# Replacing loop residues in a nanobody against a stress-response A/B barrel protein

The target is a stress-response A/B barrel domain-containing protein from Actinomycetota, or possibly one domain of it.

Target sequence: MNTPGSIVHVVMTQWRADAPSEAFAEIKAIIGRFQAEIPGIVSVVEGASVSTEGLESGFEWALVVTFESKAARDGYLDHPTHLPVAALIGKWAERVVVFDLSA

Starting nanobody: EVQLVESGGGLVQPGGSLRLSCAASGRKLSALANAWYRQAPGKGRELVAGINIDDETYYADSVKGRFTISRDNAKNTLYLQMNSLRPEDTAVYYCAAGHPYIGRLRGARASDFQYWGQGTLVTVSS

Predicted starting complex, target first:
């Protein structure tokens, strides 16, 4: 279903070597609030790679948020609950990729 | 669609002041890294000042103490207050915004910013 359709928002990171475990704990805690506080989220999954193929290209962690619509995804990007996670990723990631697709 | 529109450029004498504005639409500047760049004739773009989503600011050494970056979230507008202007400040000034994942604004490259205004010319001449 291309229009109107769900949006799957994928973020992957490679962390700085000096990233502290407290930052990961804080990121996880805030992401745990996403679905309750941000309208239009269908699902939220985050975690370290469990791939056995060795094709992560150095990326270690992913966040996947499924939105019911483009409007919901757009609201998330500016939502105050999301912004602290964006700041922490910006501070502690060596590399970040972001990829959105229609589902 | 994200749009950035600069205004406030002009001709000013050395020692004078100007305030640049950058009105944004399509996204909230409070959710993006924001910056002012400038490009003097024959030179590359230079990061002048930046402000990130946590309100942390950065200033190039050449403008510290003279320029102030600020953001009015209610108006979705970025400002650059430029005081004690010098002839070497003559340039086209660009408003830029990028994903907050840029991390450190010090040393951020122009390619790290996704959205750009068209620029406003500041000429400092006696």
């Amino acid at each position: 279903m291309n229009t109107p359709g769900s949006i799957v928002h994928v973020v992957m990171t490679q962390w700085r070597a000096d990233a502290p475990s407290e930052a990961f704990a804080e990121i996880k805690a805030i992401i745990g609030r996403f679905q309750a506080e941000i309208p239009g989220i269908v699902s939220v999954v985050e975690g370290a790679s469990v791939s056995t193929e060795g094709l992560e290209s150095g990326f270690e962690w992913a966040l996947v948020v499924t939105f019911e619509s483009k409007a919901a995804r757009d609201g998330y990007l500016d939502h105050p609950t999301h912004l602290p996670v964006a700041a922490l990723i910006g501070k502690w990631a060596e590399r970040v990729v972001v990829f959105d697709l229609s589902a | 669609e994200v749009q950035l529109v600069e205004s406030g450029g002009g001709l000013v004498q050395p020692g004078g002041s100007l305030r640049l504005s950058c009105a944004a639409s399509g996204r909230k500047l409070s959710a993006l890294a924001n910056a002012w760049y400038r490009q003097a004739p024959g030179k590359g773009r230079e990061l002048v000042a930046g402000i990130n989503i946590d309100d942390e600011t950065y200033y190039a050494d050449s403008v510290k103490g003279r320029f102030t970056i600020s953001r009015d979230n209610a108006k979705n507008t970025l400002y650059l207050q430029m005081n004690s202007l010098r002839p070497e400040d003559t340039a086209v000034y660009y408003c830029a915004a990028g994903h907050p994942y840029i991390g450190r604004l010090r040393g951020a490259r122009a390619s790290d910013f996704q959205y750009w205004g068209q620029g406003t010319l500041v000429t400092v001449s006696s």

Numbering runs sequentially along each chain and follows no antibody scheme. Every structure and binding effect here is a computed prediction, plausible perhaps, but not measured.

The site is mostly helical, and all three of the nanobody's binding loops (CDRs) reach it. In CDR1, Arg27 rests against target Leu77 and forms a salt bridge with target Asp78, which the binder's Lys28 and Ala31 also touch. Ile53 in CDR2 covers target Leu83, Ala86 and Ala87. In CDR3, Pro100 sits on target Ala86, while Tyr101 spans the target's helical Ala86 and Ile89 and its strand residues Val96 and Val98.

Each mutant is built on and compared with the current lead, initially the starting nanobody. All replacements are in the binder.

## Ala31Ile

Problem: What does a larger, branched side chain do at this CDR1 position?

Solution: Ala31Ile is a much poorer predicted binder. Alanine lies against target Asp78, whereas the mutant cannot be placed reliably on the target. A branched hydrocarbon may fit badly so near a carboxylate.

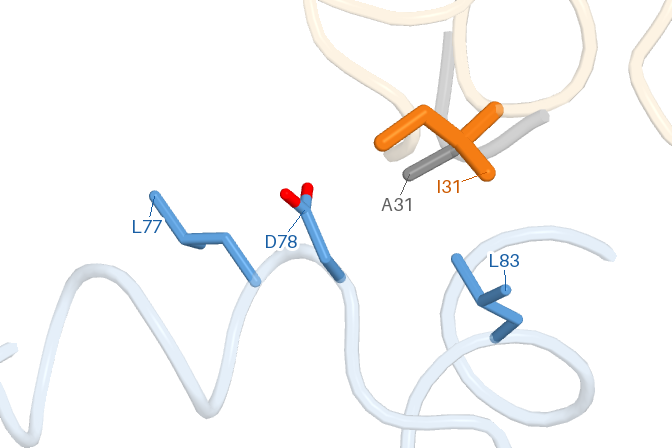
Ala31Ile, with the old side chain in gray, the new one in orange, and target Leu77, Asp78 and Leu83 in blue. The close-ups each come from a single predicted structure, whose polar contacts are dashed; the discussion ignores those that don't recur across predictions.

## Pro100Ser

Problem: How does serine compare with proline in CDR3?

Solution: With Pro100Ser, the modelled interface deteriorates sharply. Proline rests on target Ala86, and with serine no dependable binding arrangement emerges. The ring probably supplies both a nonpolar surface and a constraint on the loop's shape.

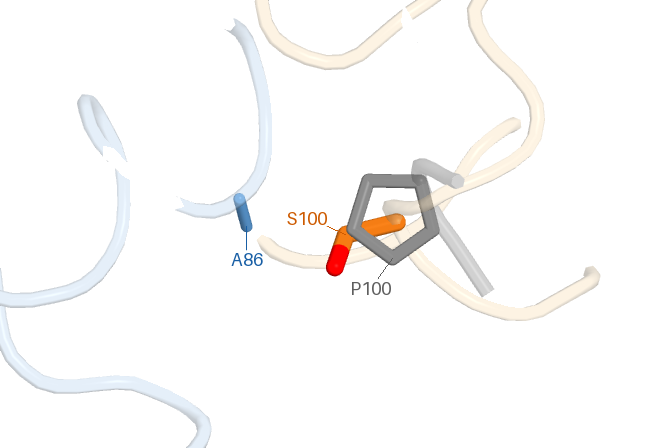
Pro100Ser beside target Ala86.

## Gly103Asn

Problem: What happens when this CDR3 glycine gains a polar side chain?

Solution: Gly103Asn is a better predicted binder and becomes the current lead. Glycine only grazes target Gly90, while asparagine lies against both Gly90 and Lys91. Because the target's glycine has no side chain, it likely leaves an open patch of helix for the binder to cover.

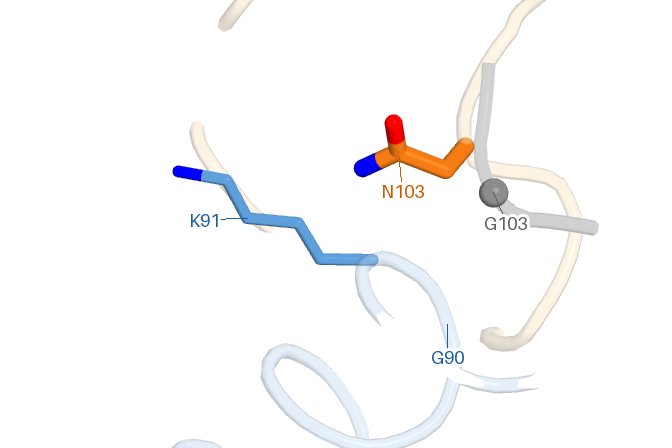
Gly103Asn with target Gly90 and Lys91.

## Ser30Arg/Ala31Tyr

Problem: How does CDR1 respond when neighbouring small residues become arginine and tyrosine?

Solution: The modelled interaction gets weaker with Ser30Arg/Ala31Tyr, so the pair is dropped. Arginine, like serine, only brushes target Leu83. Tyrosine keeps alanine's contacts in the current lead, target Asp78 and Leu83, and adds a hydrogen bond to the Asp78 backbone. However, binder Lys28 no longer nestles against Asp78. The added bulk may shift the loop, though neither replacement can be blamed alone.

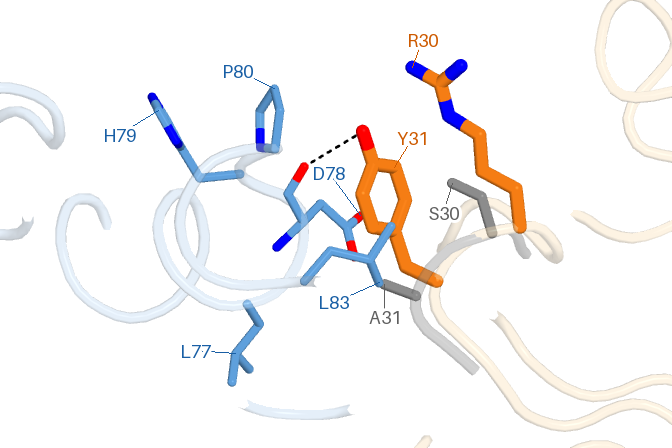
Ser30Arg/Ala31Tyr with target Leu77, Asp78, His79, Pro80 and Leu83.

## Tyr101Phe

Problem: What follows from removing the hydroxyl of this CDR3 tyrosine?

Solution: Tyr101Phe is expected to hurt, and tyrosine stays. Both rings touch target Ala86, Ile89, Gly90 and Val96, so the contacts do not explain the difference.

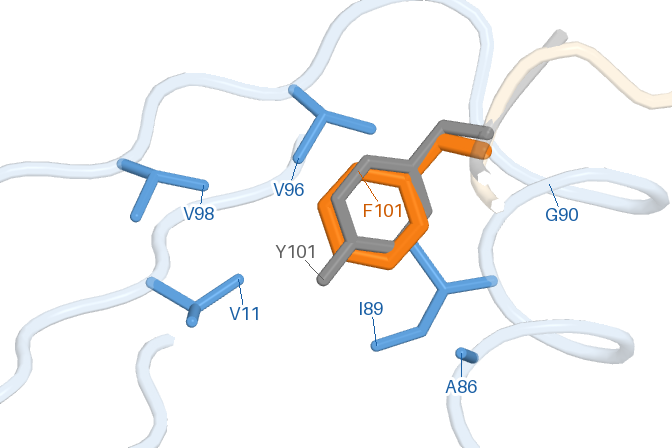
Tyr101Phe among target Val11, Ala86, Ile89, Gly90, Val96 and Val98.

## Tyr101Arg

Problem: How does a long, positively charged side chain fare at the same position?

Solution: Tyr101Arg makes the modelled interaction far weaker. Tyrosine covers a nonpolar patch between the target's helix and strand, while the mutant finds no convincing position on the target. Burying a charge against alanine, isoleucine and valine is probably costly.

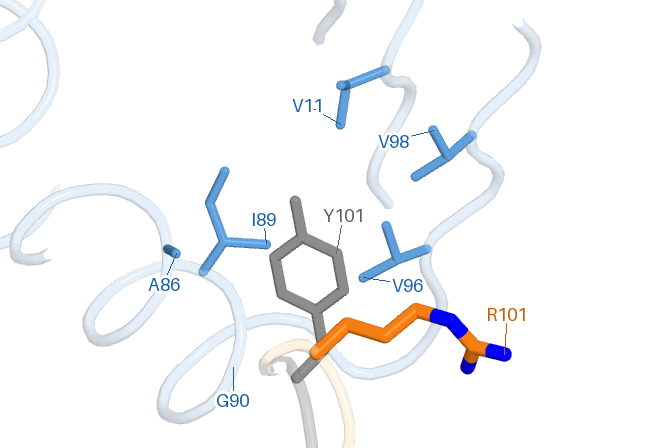
Tyr101Arg with target residues including Ala86, Ile89 and Val96.

## Lys28Asn

Problem: What does exchanging a CDR1 lysine for a shorter, neutral asparagine do?

Solution: Lys28Asn leaves predicted binding about the same, and the current lead keeps lysine. Either residue leans on target Asp78 and hydrogen bonds to it through the binder's backbone. That bond needs no particular side chain, which may explain the tolerance.

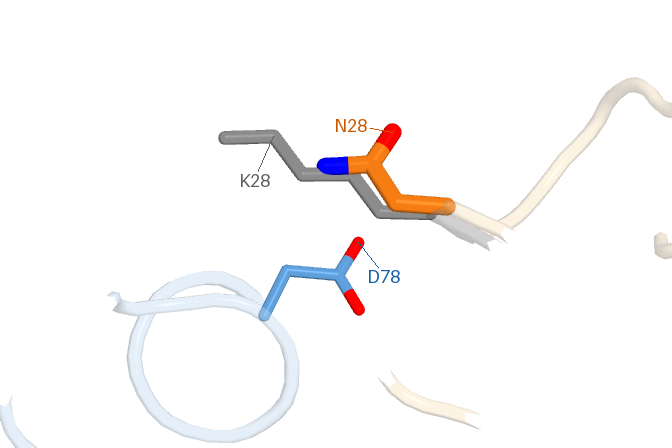
Lys28Asn next to target Asp78.

## Lys28Ala/Tyr101Leu

Problem: What if that lysine is trimmed to alanine while the CDR3 tyrosine becomes leucine?

Solution: Lys28Ala/Tyr101Leu is a far poorer predicted binder. The original residues engage target Asp78 and the nonpolar patch respectively, but the mutant's placement is too uncertain to assign contacts. Losing the aromatic ring is a plausible cause, although this pair cannot separate the two effects.

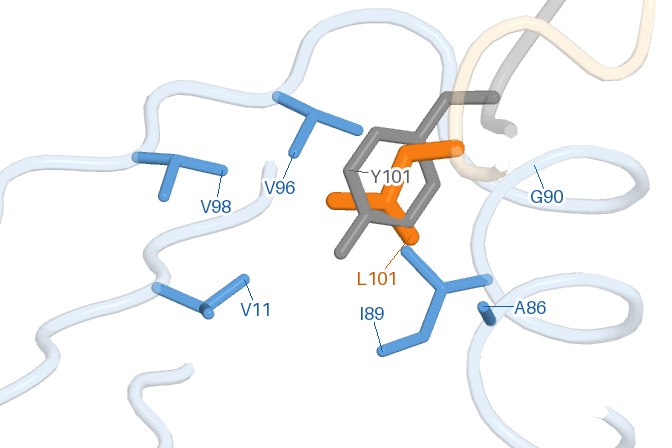
The Tyr101Leu replacement with target residues including Ala86, Ile89 and Val96.

## Arg27Lys

Problem: How does one positive side chain compare with another in CDR1?

Solution: Arg27Lys is expected to hurt greatly. Arginine lies on target Leu77 and pairs with Asp78, whereas the lysine mutant has no trustworthy bound structure. Charge alone seems insufficient: arginine's flat guanidinium group can offer a carboxylate paired hydrogen bonds in a geometry that lysine cannot copy.

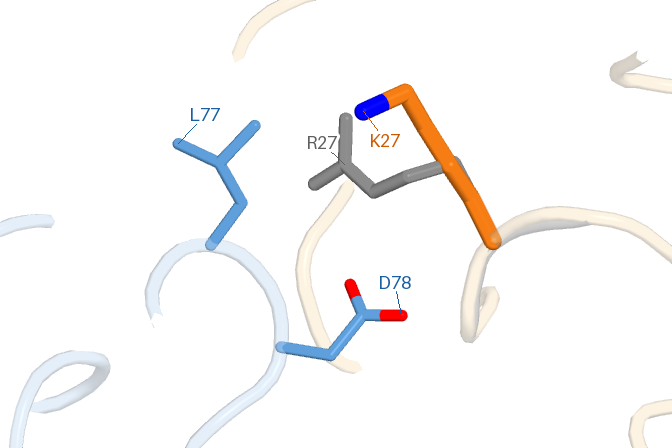
Arg27Lys, overlaid on the earlier design's pose, with target Leu77 and Asp78.

## Pro100Val/Tyr101Phe

Problem: What do valine and phenylalanine do side by side in CDR3?

Solution: The modelled interface deteriorates severely with Pro100Val/Tyr101Phe. Both original residues meet target Ala86, with tyrosine reaching on to Ile89, Gly90 and Val96, but the mutant settles into no clear arrangement. Tyr101Phe alone does less harm, which suggests that losing proline adds to the damage even when its substitute is nonpolar.

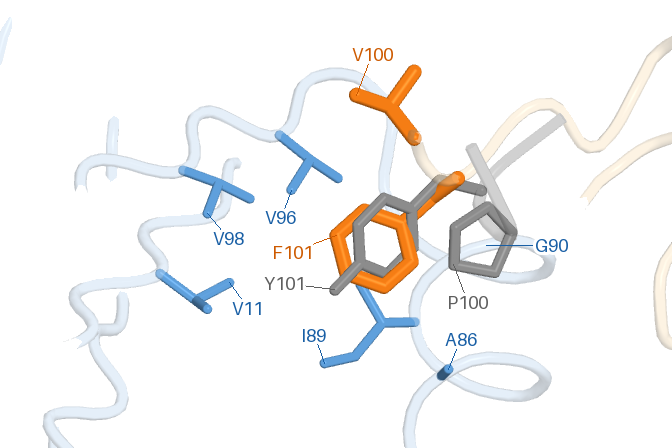
Pro100Val/Tyr101Phe with target residues including Ala86, Ile89, Gly90 and Val96.

## Asn103Pro

Problem: How does proline fare in place of the CDR3 asparagine?

Solution: Asn103Pro gives a much poorer predicted binder and is set aside. Asparagine covers target Gly90 and Lys91, while with proline the nanobody's position becomes uncertain. Proline restricts the backbone and removes its amide hydrogen, which may distort this part of the loop.

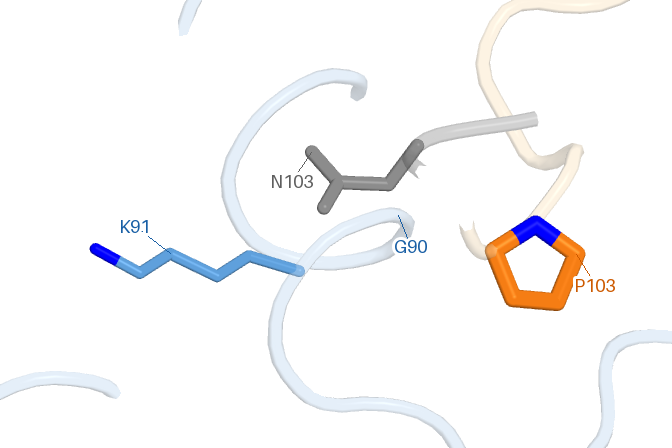
Asn103Pro, overlaid on the earlier design's pose, with target Gly90 and Lys91.

## Asp54Glu

Problem: What comes of lengthening an acidic CDR2 side chain by one carbon?

Solution: The modelled interaction is essentially unchanged by Asp54Glu, so aspartate stays. Glutamate rests on target Ala87, which aspartate hardly reaches. An acidic side chain presumably gains little from meeting a methyl group.

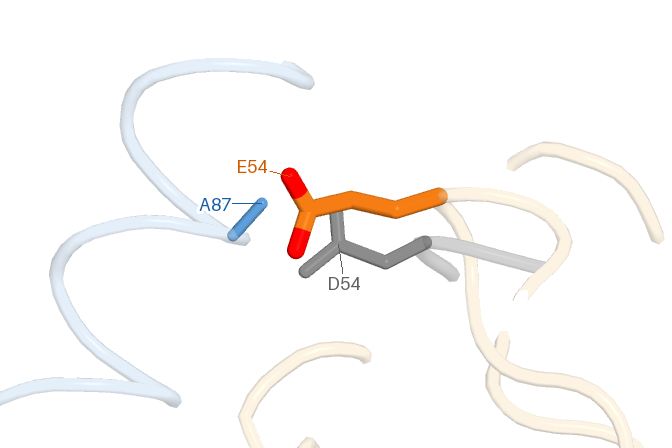
Asp54Glu beside target Ala87.

## Asp54Met/Tyr101Leu

Problem: What happens with methionine in CDR2 and leucine in CDR3 together?

Solution: Asp54Met/Tyr101Leu weakens the modelled interaction drastically. In the current lead, aspartate skims target Ala87 and tyrosine covers the nonpolar patch, but the mutant yields no reliable complex. Both mutants containing Tyr101Leu fare badly, which casts suspicion on leucine without isolating it.

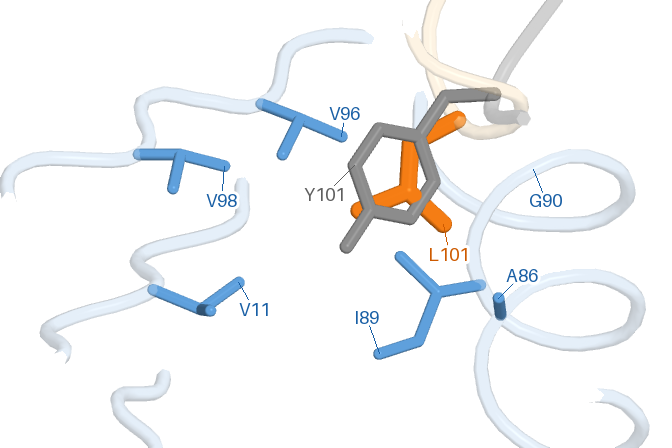
The Tyr101Leu replacement among target Val11, Ala86, Ile89, Gly90, Val96 and Val98.

## Tyr101Ile

Problem: How does an aliphatic replacement for the CDR3 tyrosine behave on its own?

Solution: Tyr101Ile is expected to hurt badly. Tyrosine's contacts with target Ala86, Ile89, Gly90 and Val96 give way to an ill-defined complex. Being hydrophobic is apparently not enough, and the patch may need the reach and flat face of a ring.

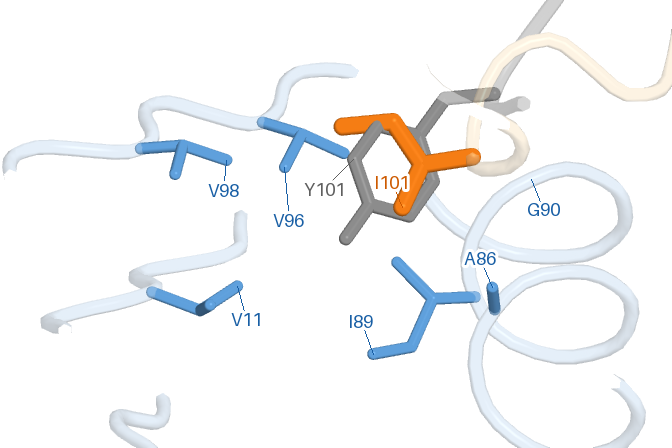
Tyr101Ile with target residues including Ala86, Ile89, Gly90 and Val96.

## Ser30Val/Arg104Asp

Problem: What does a valine in CDR1 do alongside a charge reversal in CDR3?

Solution: The modelled interface improves with Ser30Val/Arg104Asp, and both replacements join Asn103 in the current lead. Valine, like serine, only skims target Leu83, and neither residue at binder position 104 holds a lasting contact with the target. The contacts do not explain the gain, and neither replacement can take the credit alone.

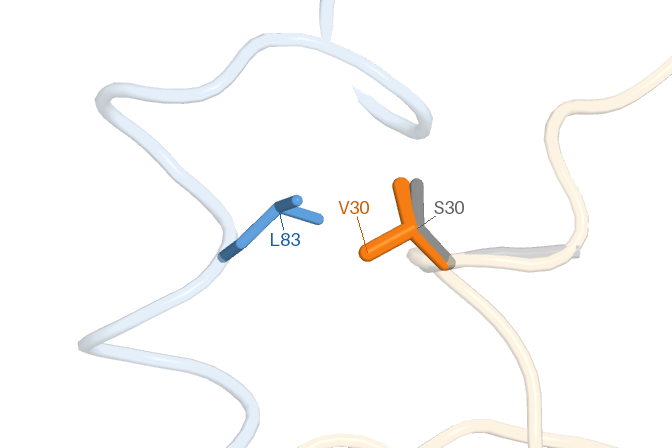
The Ser30Val replacement near target Leu83.

## Asn103Tyr

Problem: How does an aromatic ring compare with the CDR3 asparagine?

Solution: Asn103Tyr makes the modelled interaction stronger and is carried into the current lead. Tyrosine touches the same target residues as asparagine, Gly90 and Lys91. Its broad ring may cover the helix at that glycine and the lysine's hydrocarbon stem more fully.

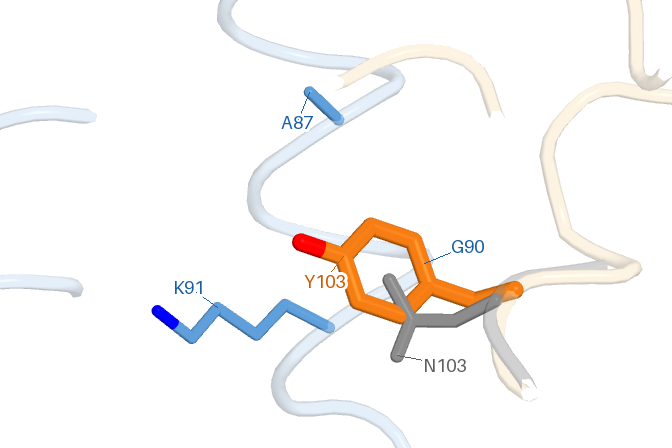
Asn103Tyr with target Ala87, Gly90 and Lys91.

## Arg27Lys in the updated lead

Problem: What does lysine do at this CDR1 position now that the binder carries Val30, Tyr103 and Asp104?

Solution: The Arg27Lys mutant is again a much poorer predicted binder, so arginine stays. Arginine presses against target Leu77 and Asp78 and forms a salt bridge with the latter, while lysine merely grazes Leu77. The backbone hydrogen bond from binder Lys28 to target Asp78 also disappears, suggesting that arginine holds this stretch of CDR1 in place.

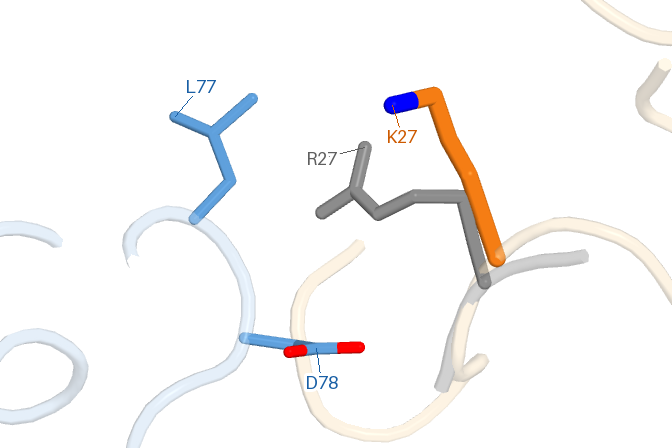
Arg27Lys with target Leu77 and Asp78.

## The resulting design and what the target wants

The best design of the series is Ser30Val/Gly103Tyr/Arg104Asp. It is a far better predicted binder than the starting nanobody, and its interface is modelled with confidence.

Final sequence: EVQLVESGGGLVQPGGSLRLSCAASGRKLVALANAWYRQAPGKGRELVAGINIDDETYYADSVKGRFTISRDNAKNTLYLQMNSLRPEDTAVYYCAAGHPYIYDLRGARASDFQYWGQGTLVTVSS

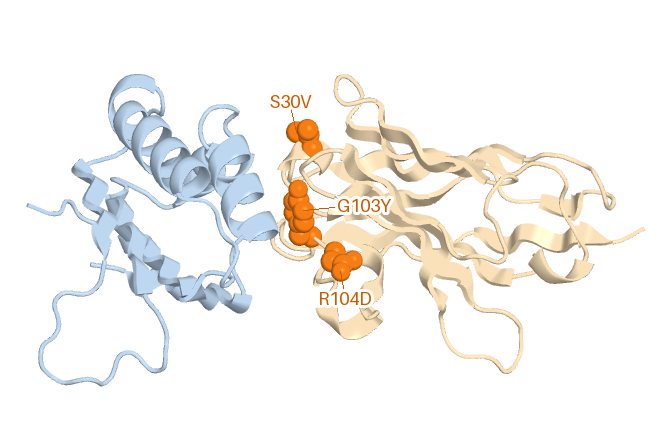
The whole final complex, with the target in pale blue, the binder in pale orange, and side chains that differ from the start as orange spheres.

The predictions favor a binder anchored at both target Asp78 and the nonpolar patch around target Ala86, Ile89 and Val96. At Asp78, they call for arginine at binder position 27, supported by the backbone of residue 28 (lysine or asparagine) and a small alanine at 31. At the patch, they favor the binder's Tyr101 with a rigid Pro100 beside it. Binder Ile53, never varied here, adds nonpolar contact with target Ala86 and Ala87. Over target Gly90 and Lys91, tyrosine is the best residue tried at binder position 103, while Val30 and Asp104 are supported only as a pair.

The same predictions argue against lysine at binder position 27, a branched side chain at 31, losing proline at 100 and introducing it at 103. At 101, charged or aliphatic side chains are expected to hurt greatly, and even phenylalanine falls short of tyrosine.